The target is a putative pre-16S rRNA nuclease from the Patescibacteria group.

Target sequence: MKILGVDYGLKWIGLAMSDDENKMAFPCETLENNFKLFGRLNELIKKESIYKVIIGLPLNKNMKSTAQTTEVENWAEKLIKEVDLPIEFENEILTTKAADKSGAKNIHSAAAAILLQSYLDRK

Starting binder sequence: SERLLQAFLDVVQIKKMRADEYEKLFLPSGEDGLKMYRRHIRKDRKQLRKIRRYYIRKMKEEAEAANQ

Predicted complex (target, then binder):
């Protein structure tokens, strides 16, 4: 059973998955943030036997909430209603900002892998 | 495989860009900022070493499976 990592953005959703031992995070794919998103997430959750979702929570250098933090939290509340899985946050600094600066949409899945790997490293 | 190598390189790219942003974020705070900058850089380097080791192992496993 695997853990899904999510890098939420207004346009792009980066996805990563753990291996079966929950030791290593791999970039999975990047999805457009549109009305089909939750359907695509539910398909992936079933196909890969996902049992937990980790969402990156962007904080500033003082570990304080921003407008981006609130947007992610609001989206997570919608996700909770769509999936019947445990959802946890992983605090992150600058991972999504770095991915946005690269300009490549597939880099958002690598951002998700970084935050998921940080979660896995704490366990 | 080419897929795993590219995934690793994408992670390295993000870490490099974060290092540049750490400099801008922390160095204006003088000695305390320098300490925080070094802490975050050290943490990122430690994580990258773990990621590199796992990706190398997974690439070897894929190569072995393909040869069977």
């Amino acid at each position: 059973m695997k853990i899904l990592g999510v890098d939420y953005g207004l346009k792009w959703i980066g996805l990563a998955m753990s291996d079966d031992e929950n030791k290593m995070a791999f970039p999975c794919e990047t999805l457009e943030n549109n009305f089909k998103l939750f359907g695509r997430l539910n398909e992936l959750i079933k196909k890969e036997s996902i049992y937990k979702v980790i969402i990156g929570l962007p904080l500033n250098k003082n570990m304080k909430s921003t407008a981006q933090t609130t947007e992610v939290e609001n989206w997570a509340e919608k996700l909770i209603k769509e999936v019947d899985l445990p959802i946890e946050f992983e605090n992150e600094i600058l991972t999504t900002k770095a991915a946005d600066k690269s300009g490549a949409k597939n880099i958002h899945s690598a951002a998700a892998a970084i935050l998921l790997q940080s979660y896995l490293d704490r366990k | 495989s080419e897929r795993l190598l590219q995934a690793f390189l994408d992670v390295v790219q993000i870490k490099k860009m974060r290092a540049d942003e750490y400099e801008k974020l922390f160095l204006p705070s003088g000695e305390d900022g320098l300490k925080m900058y070094r802490r975050h850089i050290r943490k990122d380097r430690k994580q990258l070493r773990k990621i590199r080791r796992y990706y190398i192992r997974k690439m070897k496993e894929e190569a072995e499976a393909a040869n069977q």

All structures and binding outcomes described here are computational predictions, and none has been measured.

## Round 1: position 26

The starting design serves as the template, and the edit is F to K at position 26, in its first helix. Binder F26 only grazes target K61. The variant ranks worse, so the template stays. Its placement on the target is uncertain, leaving no reliable contacts to read. A positive charge near target K61 may be unfavorable, or the loss of the ring may matter more.

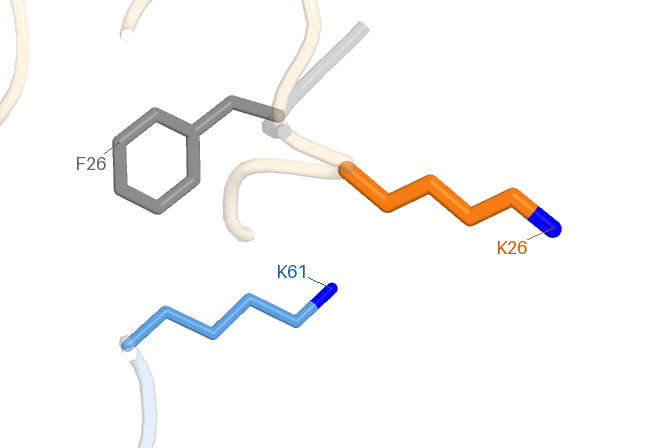
F to K at binder position 26 beside target K61, with the old side chain gray, the new one orange and the target residue blue. In every panel, a dashed line is a polar contact in that particular model; the discussion ignores those that don't recur across predictions.

## Round 2: position 26

The same phenylalanine, at the edge of target K61, takes another edit: F to L at position 26. Predicted affinity falls, and the edit is dropped. Again no dependable complex emerges. Since leucine is uncharged and hydrophobic, repulsion cannot explain both results, which suggests that the size or flat shape of the ring is useful here.

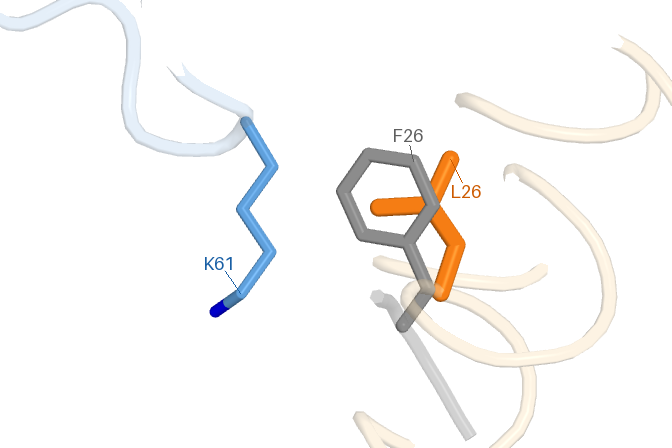
F to L at binder position 26, shown with target K61.

## Round 3: position 47

In the second helix, the edit is Q to D at position 47. The glutamine rests against target Q117 and hydrogen bonds to target S118. The variant ranks about the same and is not adopted. D47 loses both contacts and brings a negative charge near target D121, while binder M17 parts from target A98. These apparent costs do not explain the unchanged rank.

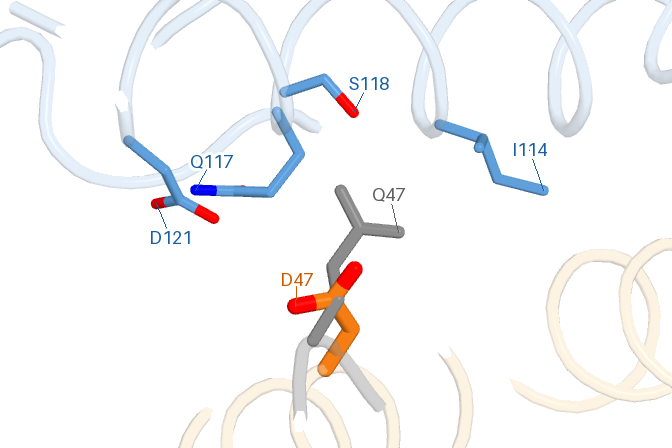
Q to D at binder position 47, with target I114, Q117, S118 and D121.

## Round 4: positions 4, 18 and 54

This round combines L to F at position 4 and R to A at position 18, in the first helix, with Y to F at position 54, in the second. L4 has no steady partner, R18 touches target L94 and hydrogen bonds to target T95, and Y54 lies against target M24. Predicted affinity is essentially unchanged, and the template stays.

Both new rings reach target F26, and F54 keeps target M24, but A18 only brushes target L94 and A98. Binder I14 shifts from target A110 and A111 toward T95, A98 and A99. Added aromatic packing may offset the lost arginine contacts, though the effects cannot be separated.

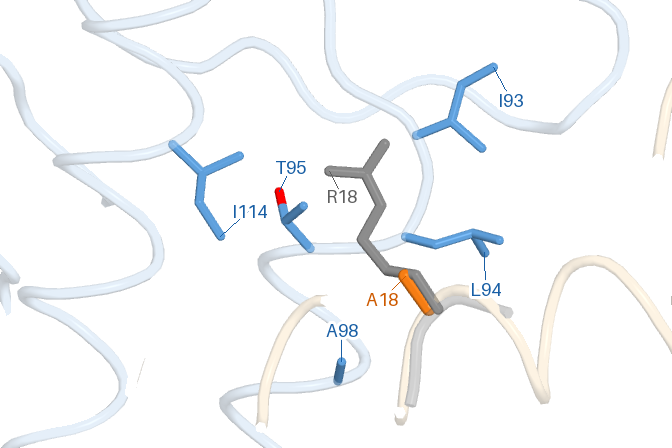
R to A at binder position 18, with target I93, L94, T95, A98 and I114.

## Round 5: position 55

The edit Y to R at position 55 replaces a second-helix ring that lies against target F26. The variant is expected to be a much weaker binder and is set aside. It has no trustworthy bound model. A flexible, charged side chain is plausibly a poor substitute for tyrosine beside a hydrophobic ring.

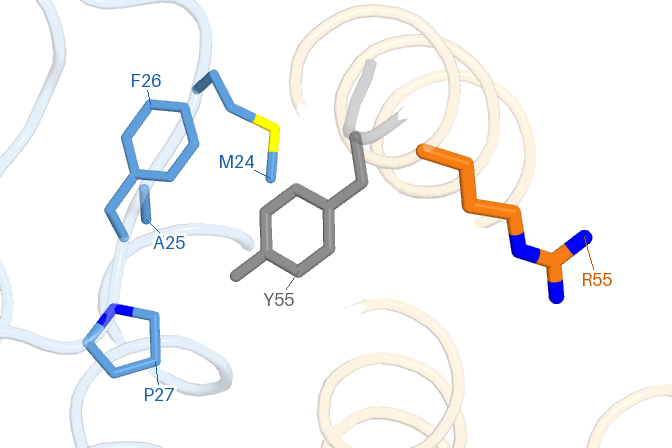
Y to R at binder position 55, laid onto the template's pose, with target M24, A25, F26 and P27.

## Round 6: position 47

The edit is Q to N at position 47, where glutamine contacts target Q117 and S118. This design ranks worse, and Q47 remains. The variant's position on the target is unresolved. A shorter amide might fail to reach target S118, but the equally short aspartate is tolerated, so length alone does not account for the result.

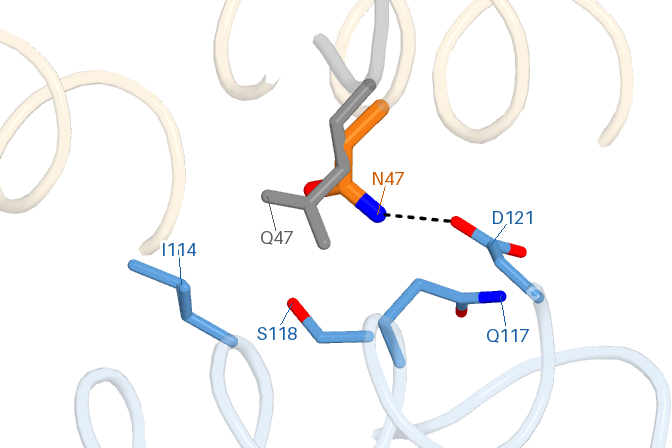
Q to N at binder position 47, with target I114, Q117, S118 and D121.

## Round 7: positions 10, 21 and 26

The first helix receives D to G at position 10, E to Y at position 21 and F to E at position 26. D10 touches target I107, E21 meets target L94 and forms salt bridges with target K97 and K101, and binder F26 skims target K61. Predicted affinity falls sharply, and none of the edits is kept.

The complex cannot be modelled with confidence. Glycine may loosen the helix, tyrosine cannot form salt bridges, and position 26 again loses its ring. Any of these could contribute.

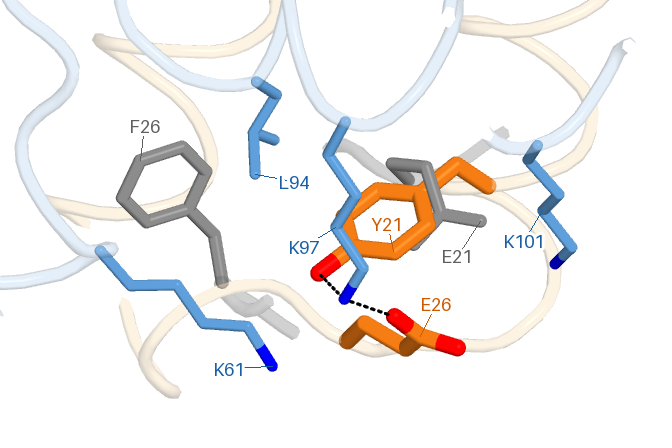
E to Y at binder position 21 and F to E at position 26, with target K61, L94, K97 and K101.

## Round 8: positions 18, 21 and 24

The edits, all in the first helix, are R to G at position 18, E to N at position 21 and K to Y at position 24. R18 contacts target L94 and T95, E21 contacts target L94, K97 and K101, and K24 sits near the like charge of target K101. The combination ranks far worse and is discarded.

No reliable binding arrangement is found. Any relief of repulsion at position 24 may be outweighed by lost polar contacts and by glycine and asparagine, both poor helix formers.

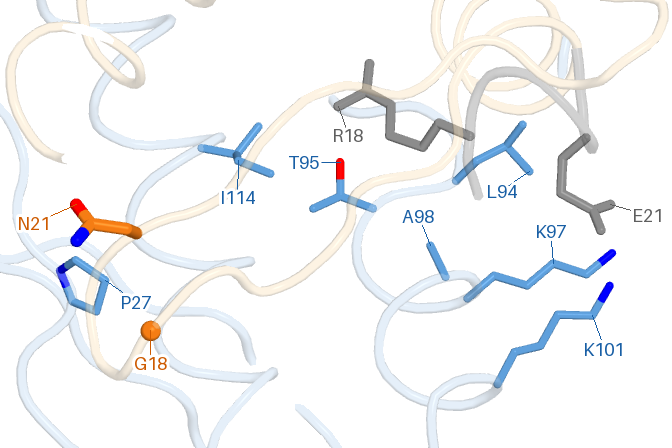
E to N at binder position 21 and R to G at position 18, laid onto the template's pose, with target residues including L94, T95, K97 and K101.

## Round 9: position 21

The edit E to F at position 21 acts alone on the glutamate that touches target L94 and pairs with target K97 and K101. The variant is predicted to bind about as tightly as the template, which is retained.

F21 lies against target I93 and L94. Binder D10 moves from target I107 to N106, R18 shifts its packing from target L94 to T95, and M17 leaves target K101. Hydrophobic contact may compensate for the salt bridges, which appear replaceable.

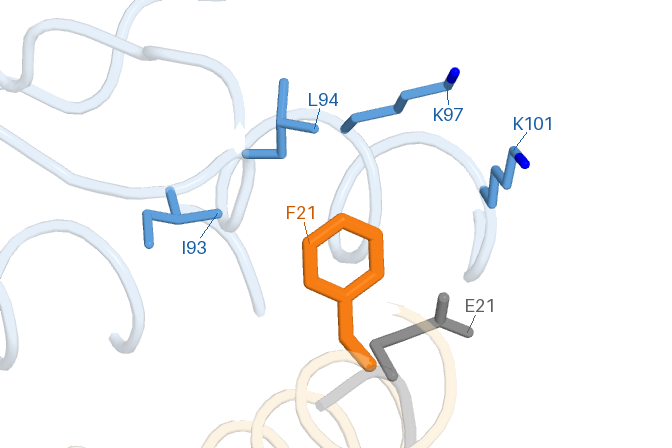
E to F at binder position 21, with target I93, L94, K97 and K101.

## Round 10: position 11

The edit is V to I at position 11, a first-helix site that sits against A110 and I114 on a target helix. Predicted affinity rises substantially, and this variant becomes the template.

I11 keeps both contacts and also reaches target P27. Elsewhere, binder M17 gains target A99 and binder F26 gains target I93. The contacts of D10 with target I107 and M17 with target K101 disappear, as does the hydrogen bond from R18 to target T95. The extra carbon probably fills hydrophobic space between the target's helix and the strand carrying P27.

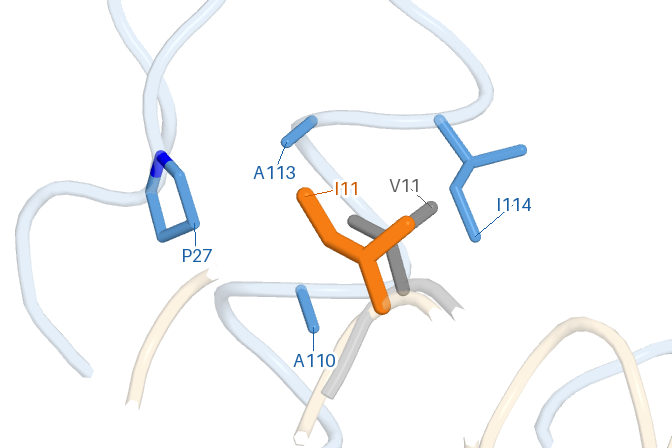
V to I at binder position 11, with target P27, A110, A113 and I114.

## Round 11: position 47

The next edit is Q to R at position 47. In this template, the glutamine touches target Q117 and hydrogen bonds to target S118 and the backbone of target I114. The variant is predicted to bind far more weakly and is not carried forward. Its contacts are too uncertain to assign. Arginine could in principle pair with target D121, but it may be too bulky for this site.

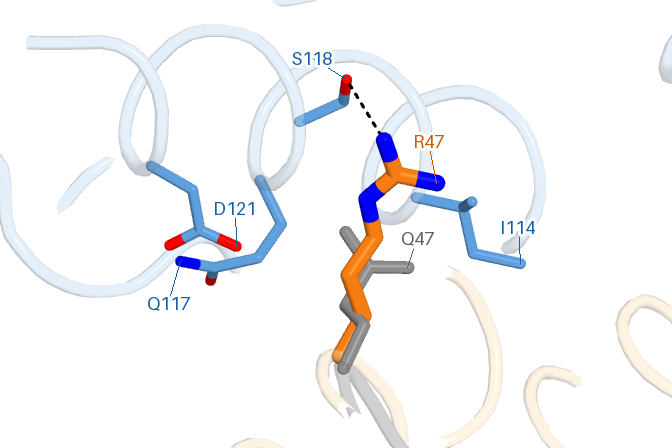
Q to R at binder position 47, with target I114, Q117, S118 and D121.

## Round 12: position 11

The edit I to L at position 11 rearranges the side chain that meets target P27, A110 and I114. The design ranks far worse, so I11 stays.

Leucine touches the same target residues, while binder I51 loses target Q117 and binder K58 loses target F26. The local contacts do not explain so large a drop. Isoleucine and valine both branch next to the backbone, and moving the branch outward may alter how the second helix is seated.

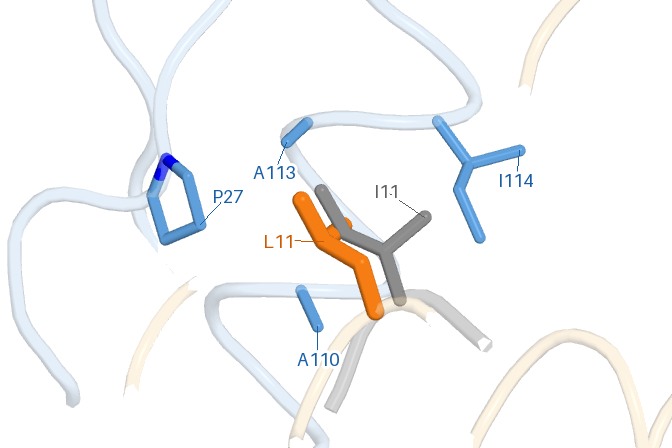
I to L at binder position 11, with target P27, A110, A113 and I114.

## Round 13: position 11

With I to E at position 11, an acid replaces the residue nestled among target P27, A110 and I114. A much weaker binder is expected, and the template is unchanged. The prediction gives no dependable placement. Burying a carboxylate among these nonpolar side chains would probably strip it of water without supplying a compensating charge.

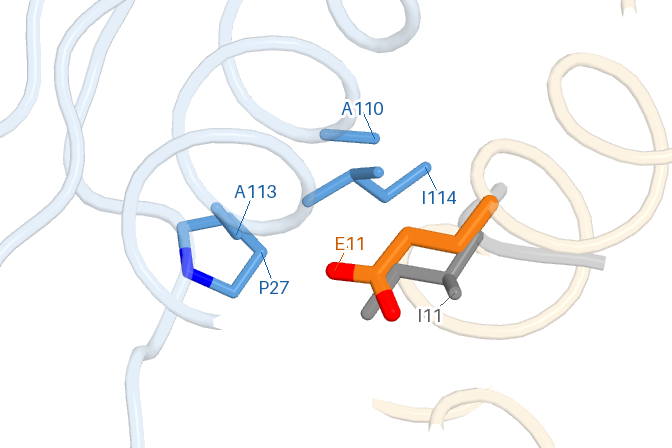
I to E at binder position 11, with target P27, A110, A113 and I114.

## Round 14: position 14

One turn along the first helix, the edit is I to V at position 14. The isoleucine contacts target I107, A110, A111 and I114. The variant is predicted to bind more tightly and becomes the template, now carrying I11 and V14.

Valine retains all of these partners. Binder M17 gains target I107, while binder F26 loses target I93 and binder K58 loses target F26. The smaller side chain may let the binder settle more comfortably against the target helix.

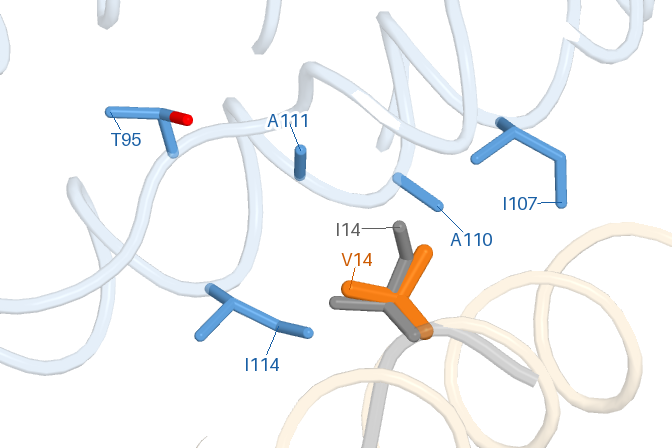
I to V at binder position 14, with target T95, I107, A110, A111 and I114.

## Round 15: position 54

The edit is Y to K at position 54, whose ring leans on M24 in a target loop. Predicted affinity falls steeply, and Y54 is kept. The bound structure is uncertain. Phenylalanine preserves this contact in round 4, albeit alongside other edits, so the methionine probably suits a broad nonpolar surface better than a charged chain.

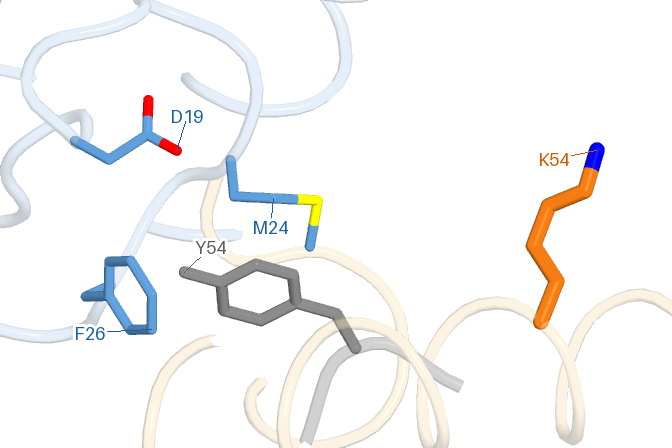
Y to K at binder position 54, laid onto the template's pose, with target D19, M24 and F26.

## Round 16: positions 7, 29 and 51

This round combines A to Q at position 7 in the first helix, S to D at position 29 in the loop, and I to F at position 51 in the second helix. A7 touches target P27, S29 hydrogen bonds to target K61, and I51 rests on target Q117. The variant ranks better, and all three edits enter the template.

Q7 keeps target P27, D29 forms a salt bridge with target K61, and F51 spans target M24, A113, I114 and Q117. Binder F26 regains target I93 and K50 reaches target M24, while Y55 loses target F26. Broader packing and the charge pair are both plausible contributors, but no edit is tested alone.

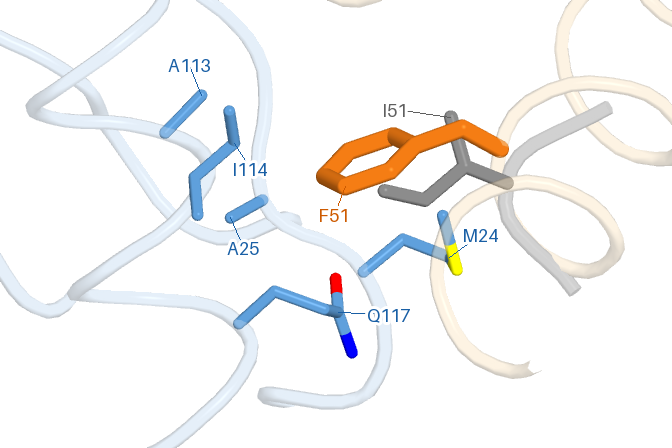
I to F at binder position 51, with target M24, A25, A113, I114 and Q117.

## The final design

The design from round 16 is the best overall and ranks far better than the start. It carries Q7, I11, V14, D29 and F51, and its interface is predicted with confidence.

Final binder sequence: SERLLQQFLDIVQVKKMRADEYEKLFLPDGEDGLKMYRRHIRKDRKQLRKFRRYYIRKMKEEAEAANQ

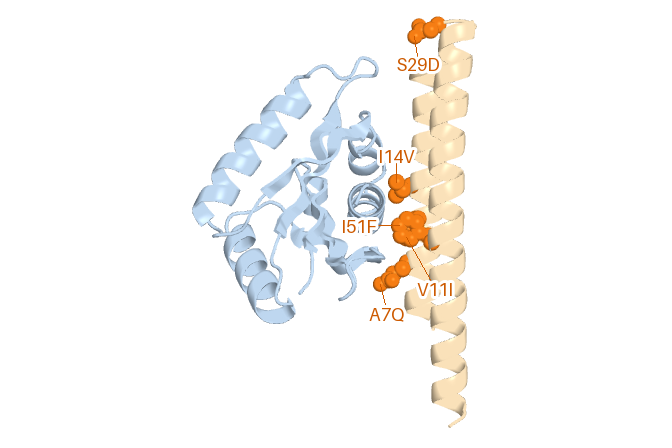
The whole final complex, with the target pale blue, the binder pale orange and the side chains that differ from the start as orange spheres.

## What the predictions favor

The predictions favor closely fitted hydrophobic side chains against target I107, A110, A111 and I114 and the neighboring P27. The clearest preferences are isoleucine at binder position 11 and valine at position 14, where shape appears to matter more than bulk. Binder M17 extends this surface to target A98 and A99.

Around that center, the favored design places aromatic rings at positions 51 and 54 against target M24, and at position 26 against target K61 and I93. Its polar contacts include Q47 with target S118, D10 with target N106, K50 with target D121 and D29 with target K61. Support for Q7, D29 and F51 applies only to the group. Position 21 accepts glutamate or phenylalanine, and position 47 tolerates aspartate, at least in the starting design.

The predictions argue against leucine or glutamate at position 11, lysine or leucine at position 26, asparagine or arginine at position 47, and positive charges in place of the tyrosines at positions 54 and 55. Combinations that put glycine in the first helix also rank poorly, although glycine's own share is unknown.